# Substitutions in a minibinder against GTP cyclohydrolase 1

The target was bacterial GTP cyclohydrolase 1.

Target sequence: MSKQEQIEQTIYQLLELLGEDPNREGLLDTPKRVAKMYLEMFNGLEEDPKDQFTAVFSEGHEEVVLVKDIPFHSMCEHHLVPFYGIAHVAYIPSKGRVTGLSKLARAVEVASRRPQLQERLTHQVAHALQDALEPEGVFVMVEAEHMCMSMRGIRKPGSKTVTTVALGKYKEDAILRRELLSMIHNK

Starting binder: GRLSPDEAVELINEVVDELEKTRGLTEEQADILRAIYAAMWTYYHYVPGRTREWEDFIDQLLEEAR

Backbone model:
Amino acid sequence: MSKQEQIEQTIYQLLELLGEDPNREGLLDTPKRVAKMYLEMFNGLEEDPKDQFTAVFSEGHEEVVLVKDIPFHSMCEHHLVPFYGIAHVAYIPSKGRVTGLSKLARAVEVASRRPQLQERLTHQVAHALQDALEPEGVFVMVEAEHMCMSMRGIRKPGSKTVTTVALGKYKEDAILRRELLSMIHNK
Amino acid sequence: GRLSPDEAVELINEVVDELEKTRGLTEEQADILRAIYAAMWTYYHYVPGRTREWEDFIDQLLEEAR
């Protein structure tokens, strides 16, 4: 029996145990849908965000590289309730070493497709970039809404949690970091 | 066009609140269902072409819960 089929059977049983009828019309396909969804939402578990930087070029470029407004979604490991939002990823190349811009977004995706904490996601992306390119500085910011804050107890819609990690020059130089924040908030 | 996160949460809560009334779910059972339906909304929101599927699904669940 395939992994997907085993998960389907588990979701079927979960629905029964939760007091639902998995044979009712609205739920007939739900075990299959949920199994496919979880396999996709957790497909980053077998990958390392660092390994996404497969193309590194020496371009002579030493100015900041910033990819901002990277959309992401992930699952809070406490209750498997989603959190989602945007990530901003920046680095200062060392010795002209740069990577493809899509690889920054891919690293965020790999790190987000697993049970997570927002703080850990931010940390893992920053350190993956640090380890892969050895840049002069790294800055990662994640802004997210957590659905558990919207669904449990008193609702607080629209609230956002912000986490940052700064490494190297961005950790050491507050003026440089402030200039980067201005670039992120521009527009 | 698609539901905002706030609108999705309201529909999820409406479905699960109705199930609590009609099927006697515990608060813990209801929270697990909310998490599953929220994950589905998030997945379908970020996968192109599938947002309508979630809306049809949740509408069916609400209708059947009543």

Every structure and outcome here was a computed prediction, not a laboratory measurement.

## Mutant 1: A39L and Q60N

Computed against the starting design, our first incumbent, A39L with Q60N was negative for binding. Binder Ala39, in helix 2, had rested against target Met37 and Met75, and Gln60, in helix 3, against target Gly26. The mutant could not be placed reliably. Leucine may have crowded the methionines, although either substitution could have been responsible.

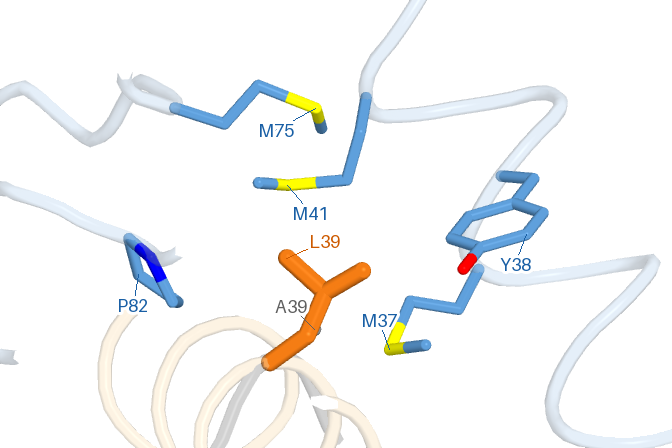
A39L beside target Met37, Met41 and Met75, with the old side chain gray, the new one orange and target residues blue. The close-ups each come from a single predicted structure, whose polar contacts are dashed; the discussion ignores those that don't recur across predictions.

## Mutant 2: F57M

After F57M, the binder was predicted to hold the target more loosely than the incumbent did. Phe57, in binder helix 3, had packed against target Leu27 and Thr30. No dependable pose emerged, but flexible methionine may have covered that patch less well than a rigid ring.

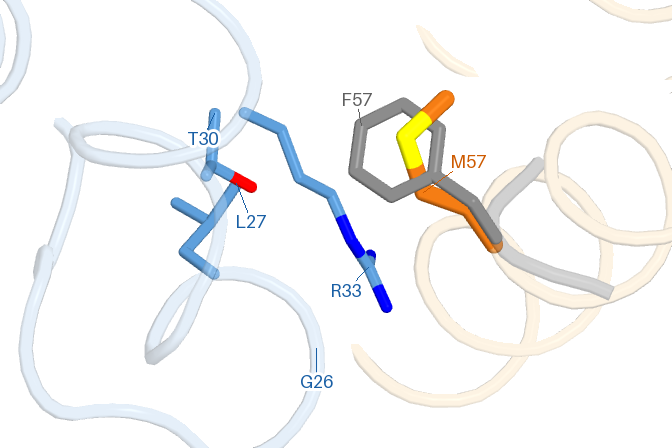
F57M near target Gly26, Leu27, Thr30 and Arg33.

## Mutant 3: Q29Y

For Q29Y, the predicted binding verdict was unfavorable. From binder helix 2, Gln29 had hydrogen-bonded to the target's Leu17 backbone and leaned on its Leu18. The mutant's placement was uncertain; a bulky phenol probably could not reproduce the amide's bonding geometry.

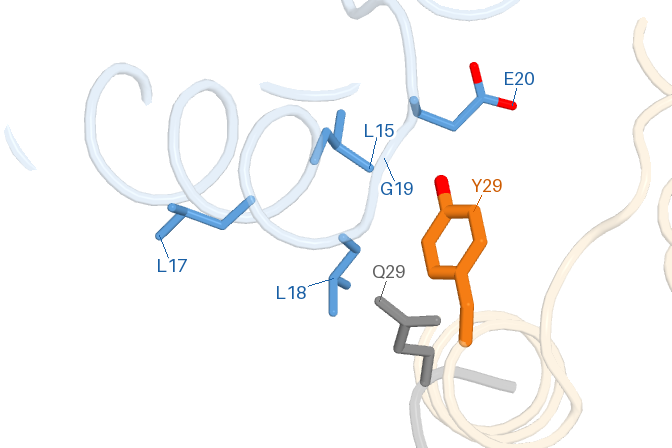
Q29Y with target Leu17, Leu18 and Gly19.

## Mutant 4: E10D and I32L

Relative to the incumbent, E10D with I32L computed as negative for binding. Binder Glu10, in helix 1, had no consistent target partner, while Ile32, in helix 2, touched target Leu18. With no reliable pose, I could not distinguish altered packing from aspartate's weaker preference for helices.

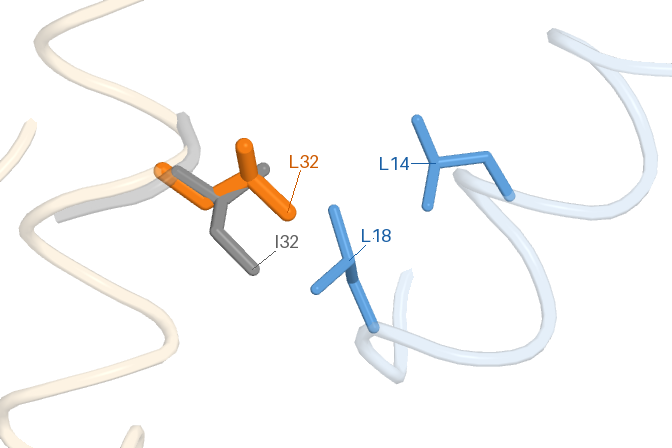
I32L beside target Leu14 and Leu18.

## Mutant 5: Y44I

Y44I left the binder with a looser predicted grip than the incumbent's. Tyr44, in binder helix 2, had only grazed target Arg33, yet the mutant had no well-defined binding position. So marginal a contact did not explain the loss.

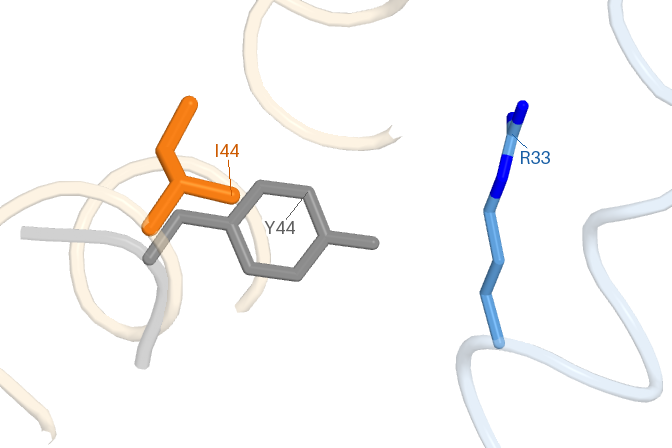
Y44I near target Arg33, with the mutant laid onto the earlier design's pose.

## Mutant 6: R23P and A35E

Looking at R23P with A35E, the modelled verdict on binding was unfavorable. Binder Arg23, in helix 1, had formed a salt bridge with target Glu20, and Ala35, in helix 2, had brushed the target stretch from His79 to Pro82. The new arrangement was unresolved, and both substitutions were suspects. Proline could not keep the bridge and might have distorted the helix, while glutamate brought charge toward a largely nonpolar surface.

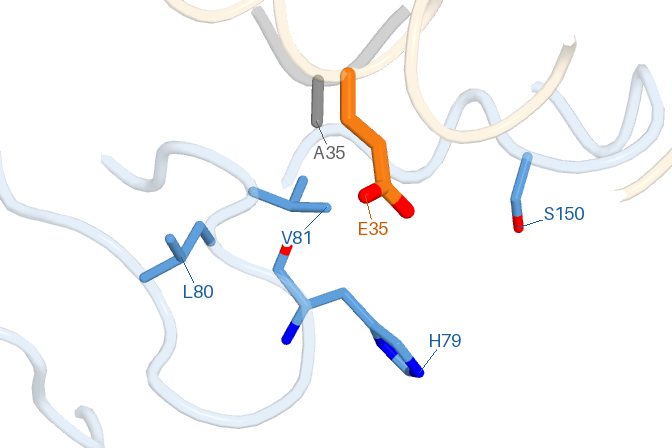
A35E among target His79, Leu80, Val81 and Ser150.

## Mutant 7: Y43T and E64H

The computed effect of Y43T with E64H on binding was negative against the incumbent. Tyr43, in binder helix 2, had lain across target Met37, Glu40 and Met41, hydrogen-bonding to the glutamate. Glu64, in binder helix 3, had paired with target Arg24 and bonded to the Gly26 backbone, despite the target's nearby Glu25. No trustworthy pose remained; losing either the ring's reach or the negative charge could have mattered.

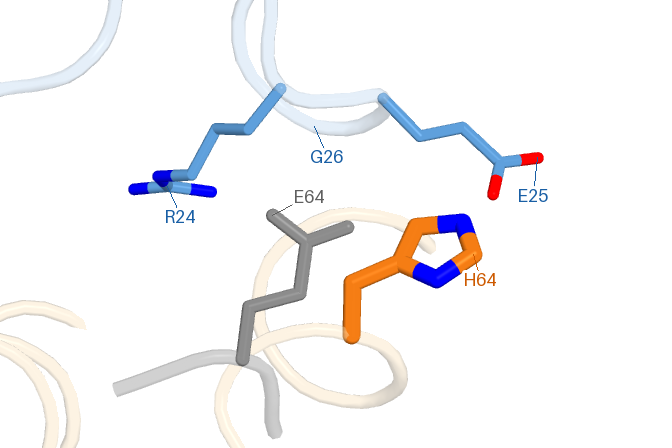
E64H alongside target Arg24, Glu25 and Gly26.

## Mutant 8: I36V and A38W

With I36V and A38W, the binder was expected to hold on less tightly than the incumbent. In binder helix 2, Ile36 had lightly touched target Leu14, Val34 and Tyr38, while Ala38 had nestled against target Pro82, Met147 and Met151. Tryptophan plausibly overfilled that space, but the pose was uncertain and valine could also have contributed.

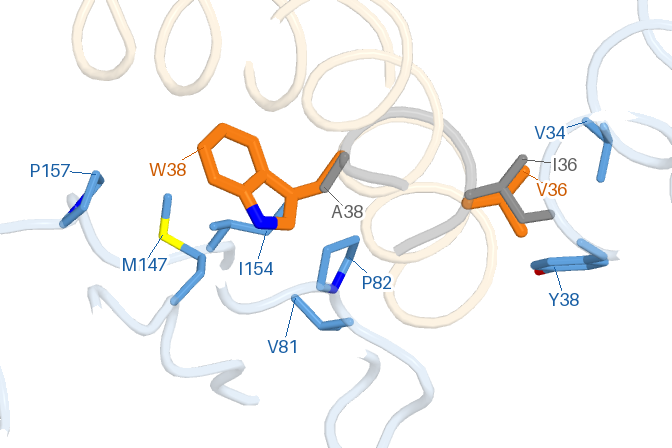
A38W and I36V with target Val34, Tyr38, Pro82 and Met147.

## Mutant 9: T42M

For T42M, the predicted binding verdict was strongly favorable, and this mutant became the incumbent. Thr42, in binder helix 2, had contacted target His73 and Pro82. Methionine kept these and also reached target Met41, Ser74, Met75 and Tyr84, suggesting that its long, flexible, nonpolar chain filled a recess that threonine had left partly empty. Elsewhere, binder Val9 shifted from target Met151 to Met147, and binder Arg34 picked up target Met149.

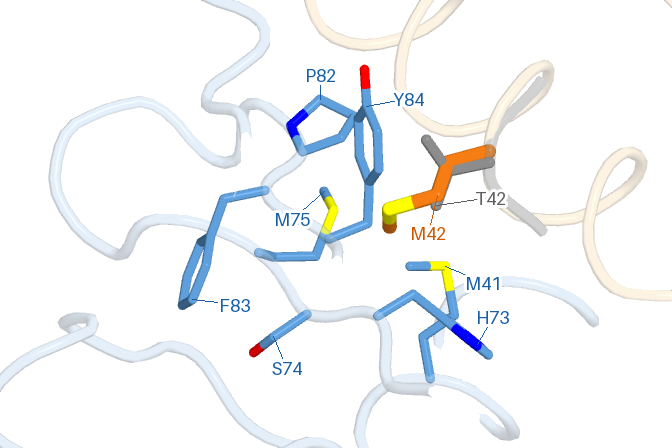
T42M among target Met41, His73, Ser74, Met75, Pro82 and Tyr84.

## Mutant 10: M42W

Computed against the new incumbent, M42W was strongly negative for binding, so Met42 stayed. Tryptophan still touched target Met41, His73, Pro82 and Tyr84, but lost Ser74 and Met75. Farther away, binder Leu19 and Leu25 left target Glu20 and Gly19, although binder Asp31 gained a salt bridge to target Arg152. I inferred that the rigid indole fitted the recess poorly and shifted the binder.

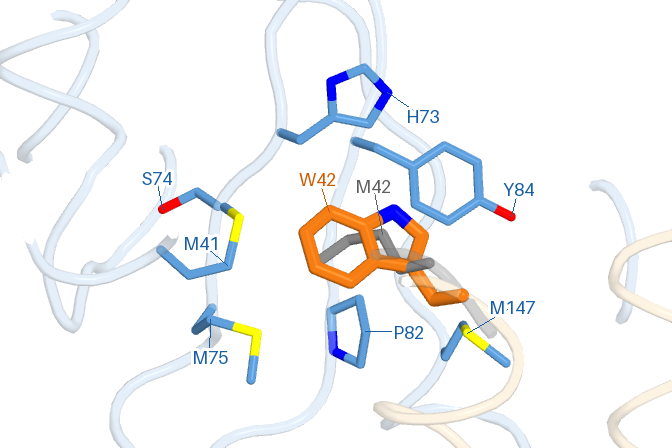
M42W with target Met41, His73, Met75, Pro82 and Tyr84.

## Mutant 11: Y46F

After Y46F, the binder was predicted to hold on more tightly than the incumbent, and the substitution was carried forward. Either ring, projecting from binder helix 2, met target His73 and Tyr84, and binder Val9 lost target Met147, so the contacts did not explain the gain. Perhaps the hydroxyl had been partly buried without a bonding partner.

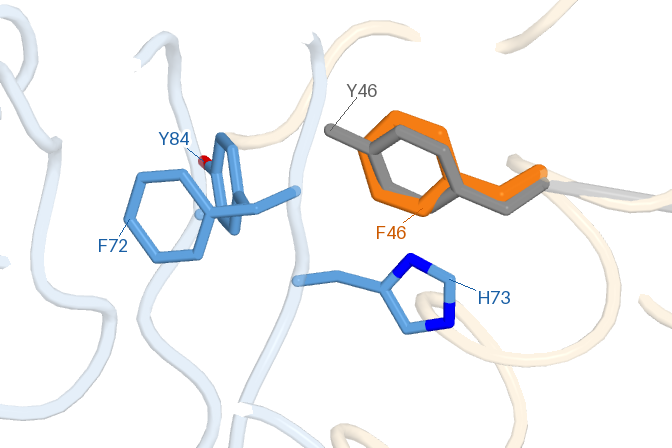
Y46F beside target Phe72, His73 and Tyr84.

## Mutant 12: I36V

Taking I36V alone, the modelled binding verdict was unfavorable, and the incumbent stood. Binder Ile36 had skimmed target Leu14, Leu18, Val34 and Tyr38; the shorter valine no longer reached the leucines. Even light hydrophobic contact apparently mattered here, which also meant that tryptophan could not take all the blame for mutant 8 with any certainty.

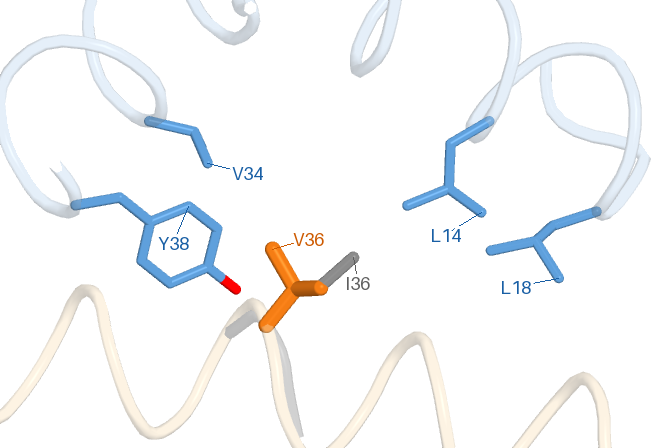
I36V facing target Leu14, Leu18, Val34 and Tyr38.

## Mutant 13: P5Q and I32G

Against the incumbent, P5Q with I32G computed as positive for binding, and both were kept. Pro5, in binder helix 1, had rested on target Tyr84, whereas glutamine hydrogen-bonded to target Tyr84 and Glu145 and lay against Met147. Binder Gly32 gave up most of the contact with target Leu18, but binder Ile36 now settled onto target Leu14, and binder Arg50 was no longer near the like charge of target Lys36. Removing bulk may have let helix 2 reseat, though neither substitution could be credited separately.

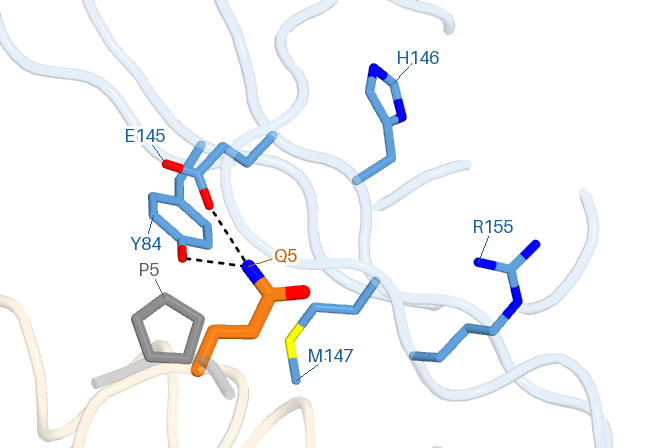
P5Q near target Tyr84, Glu145 and Met147.

## Mutant 14: P48L and D59R

P48L with D59R gave a tighter predicted hold than the incumbent's, and the pair went forward. Neither binder position, in helices 2 and 3 respectively, consistently touched the target before or after. Binder Val47 replaced Phe46 against target His73, and binder Met40 lost target Met37. These shifts offered no clear explanation, though replacing proline might have steadied the end of helix 2.

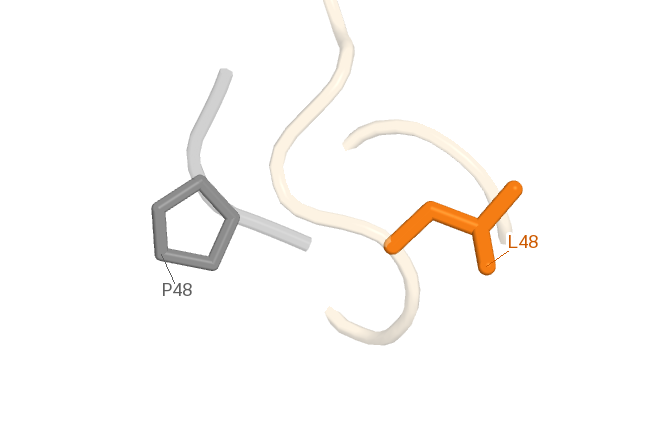
P48L, with the old binder laid onto the new pose and no target residue close enough to draw.

## Mutant 15: Q5A

Looking at Q5A, the predicted binding verdict was neutral, and glutamine stayed. In the incumbent, binder Gln5 hydrogen-bonded to target Tyr84, Glu145 and Ser150; alanine merely brushed target Tyr84, Met147 and Arg155. Those bonds apparently added little, perhaps because they only replaced bonds to water. Mutant 13 may therefore have owed more to losing proline or to I32G.

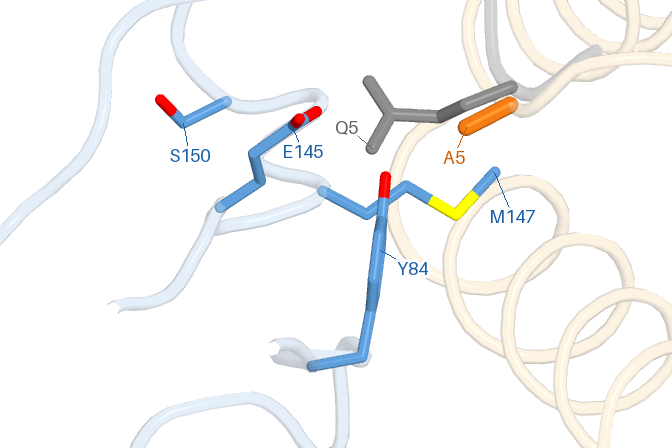
Q5A with target Tyr84, Glu145, Met147 and Ser150.

## Mutant 16: N13H

Compared with the incumbent, N13H computed as flat for binding and was not kept. Asn13, in binder helix 1, had scarcely reached target Met151. Histidine packed against target Met151 and Arg155 and bonded to the Ser150 backbone, while binder Asp17 gained a salt bridge to target Arg155. However, binder Gln5 lost its bonds to target Glu145 and Ser150, so this edge seemed to trade interactions without net benefit.

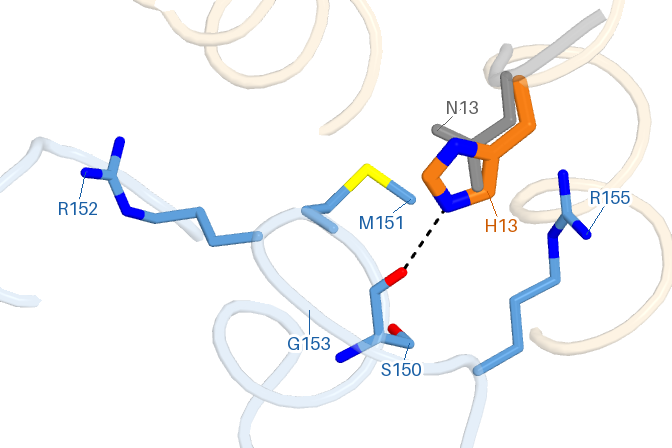
N13H beside target Ser150, Met151 and Arg155.

## Mutant 17: L33I and L61E

After L33I and L61E, the modelled grip was looser than the incumbent's, and both leucines stayed. Leu33, in binder helix 2, had touched target Leu18 and Glu20; isoleucine retained only Leu18. Leu61, in binder helix 3, had covered target Arg24, Gly26 and Leu27. Glutamate kept target Leu27 and formed a salt bridge with Arg24, but also approached the target's negative Glu20. Repulsion or lost packing, from either site, may have outweighed the bridge.

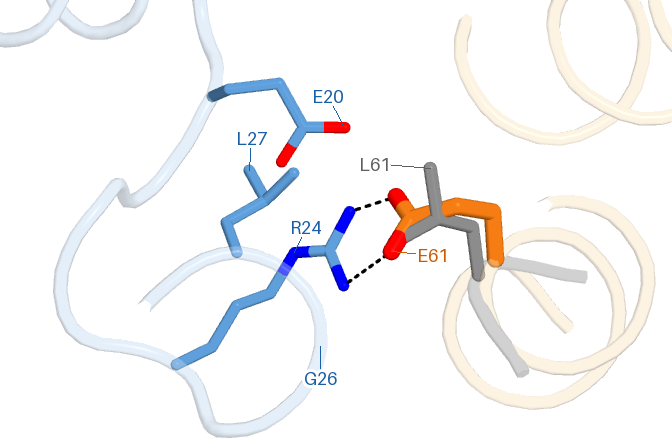
L61E among target Glu20, Arg24, Gly26 and Leu27.

## Mutant 18: Q5V and I36L

For Q5V with I36L, the computed binding verdict was neutral, leaving the incumbent in place. Binder Val5 lost glutamine's hydrogen bonds and only grazed target Tyr84, echoing the tolerance for alanine. Binder Leu36 met target Val34 instead of Leu14. Unlike valine at position 36, leucine preserved isoleucine's volume, which may have sufficed.

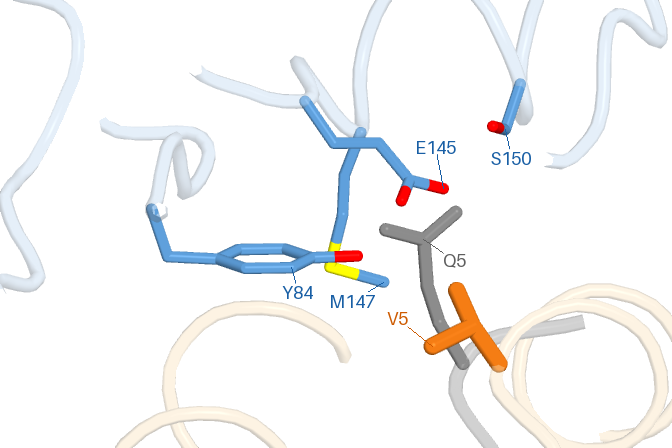
Q5V near target Tyr84, Glu145, Met147 and Ser150.

## The final design and what the target favored

The best design was mutant 14, carrying P5Q, I32G, T42M, Y46F, P48L and D59R. It had a confidently modelled interface and was predicted to bind far better than the start.

Final binder: GRLSQDEAVELINEVVDELEKTRGLTEEQADGLRAIYAAMWMYYHFVLGRTREWEDFIRQLLEEAR

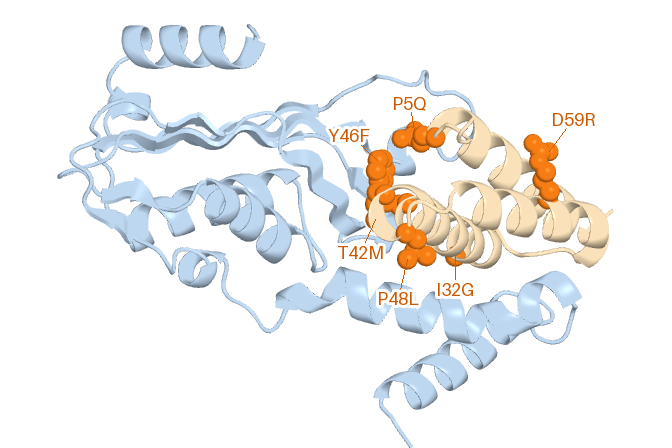
The whole final complex, with the target pale blue, the binder pale orange and side chains that differ from the start as orange spheres.

The predictions favored a mostly nonpolar face on binder helix 2. The clearest preference was for methionine at position 42, reaching among target Met41, His73, Met75, Pro82 and Tyr84; threonine seemed too short and tryptophan too bulky. Phenylalanine beat tyrosine at binder position 46, and position 36 appeared to need a hydrophobic side chain larger than valine. Paired substitutions suggested, less firmly, keeping the binder's small Ala35, Ala38 and Ala39 and its aromatic Tyr43.

Around that core, the predictions favored binder Gln29 against the target's Leu17 backbone, binder Phe57 on target Leu27 and, for unclear reasons, binder Tyr44. More tentatively, they supported the binder's nonpolar Leu33 and Leu61, and salt bridges from its Arg23 and Glu64 to target Glu20 and Arg24. Extra hydrogen bonds from binder positions 5 and 13 brought no evident gain in predicted affinity. The changes to avoid appeared to be forcing bulk into snug sites, trimming hydrophobic side chains such as Ile36, and placing negative charge beside nonpolar patches or target Glu20.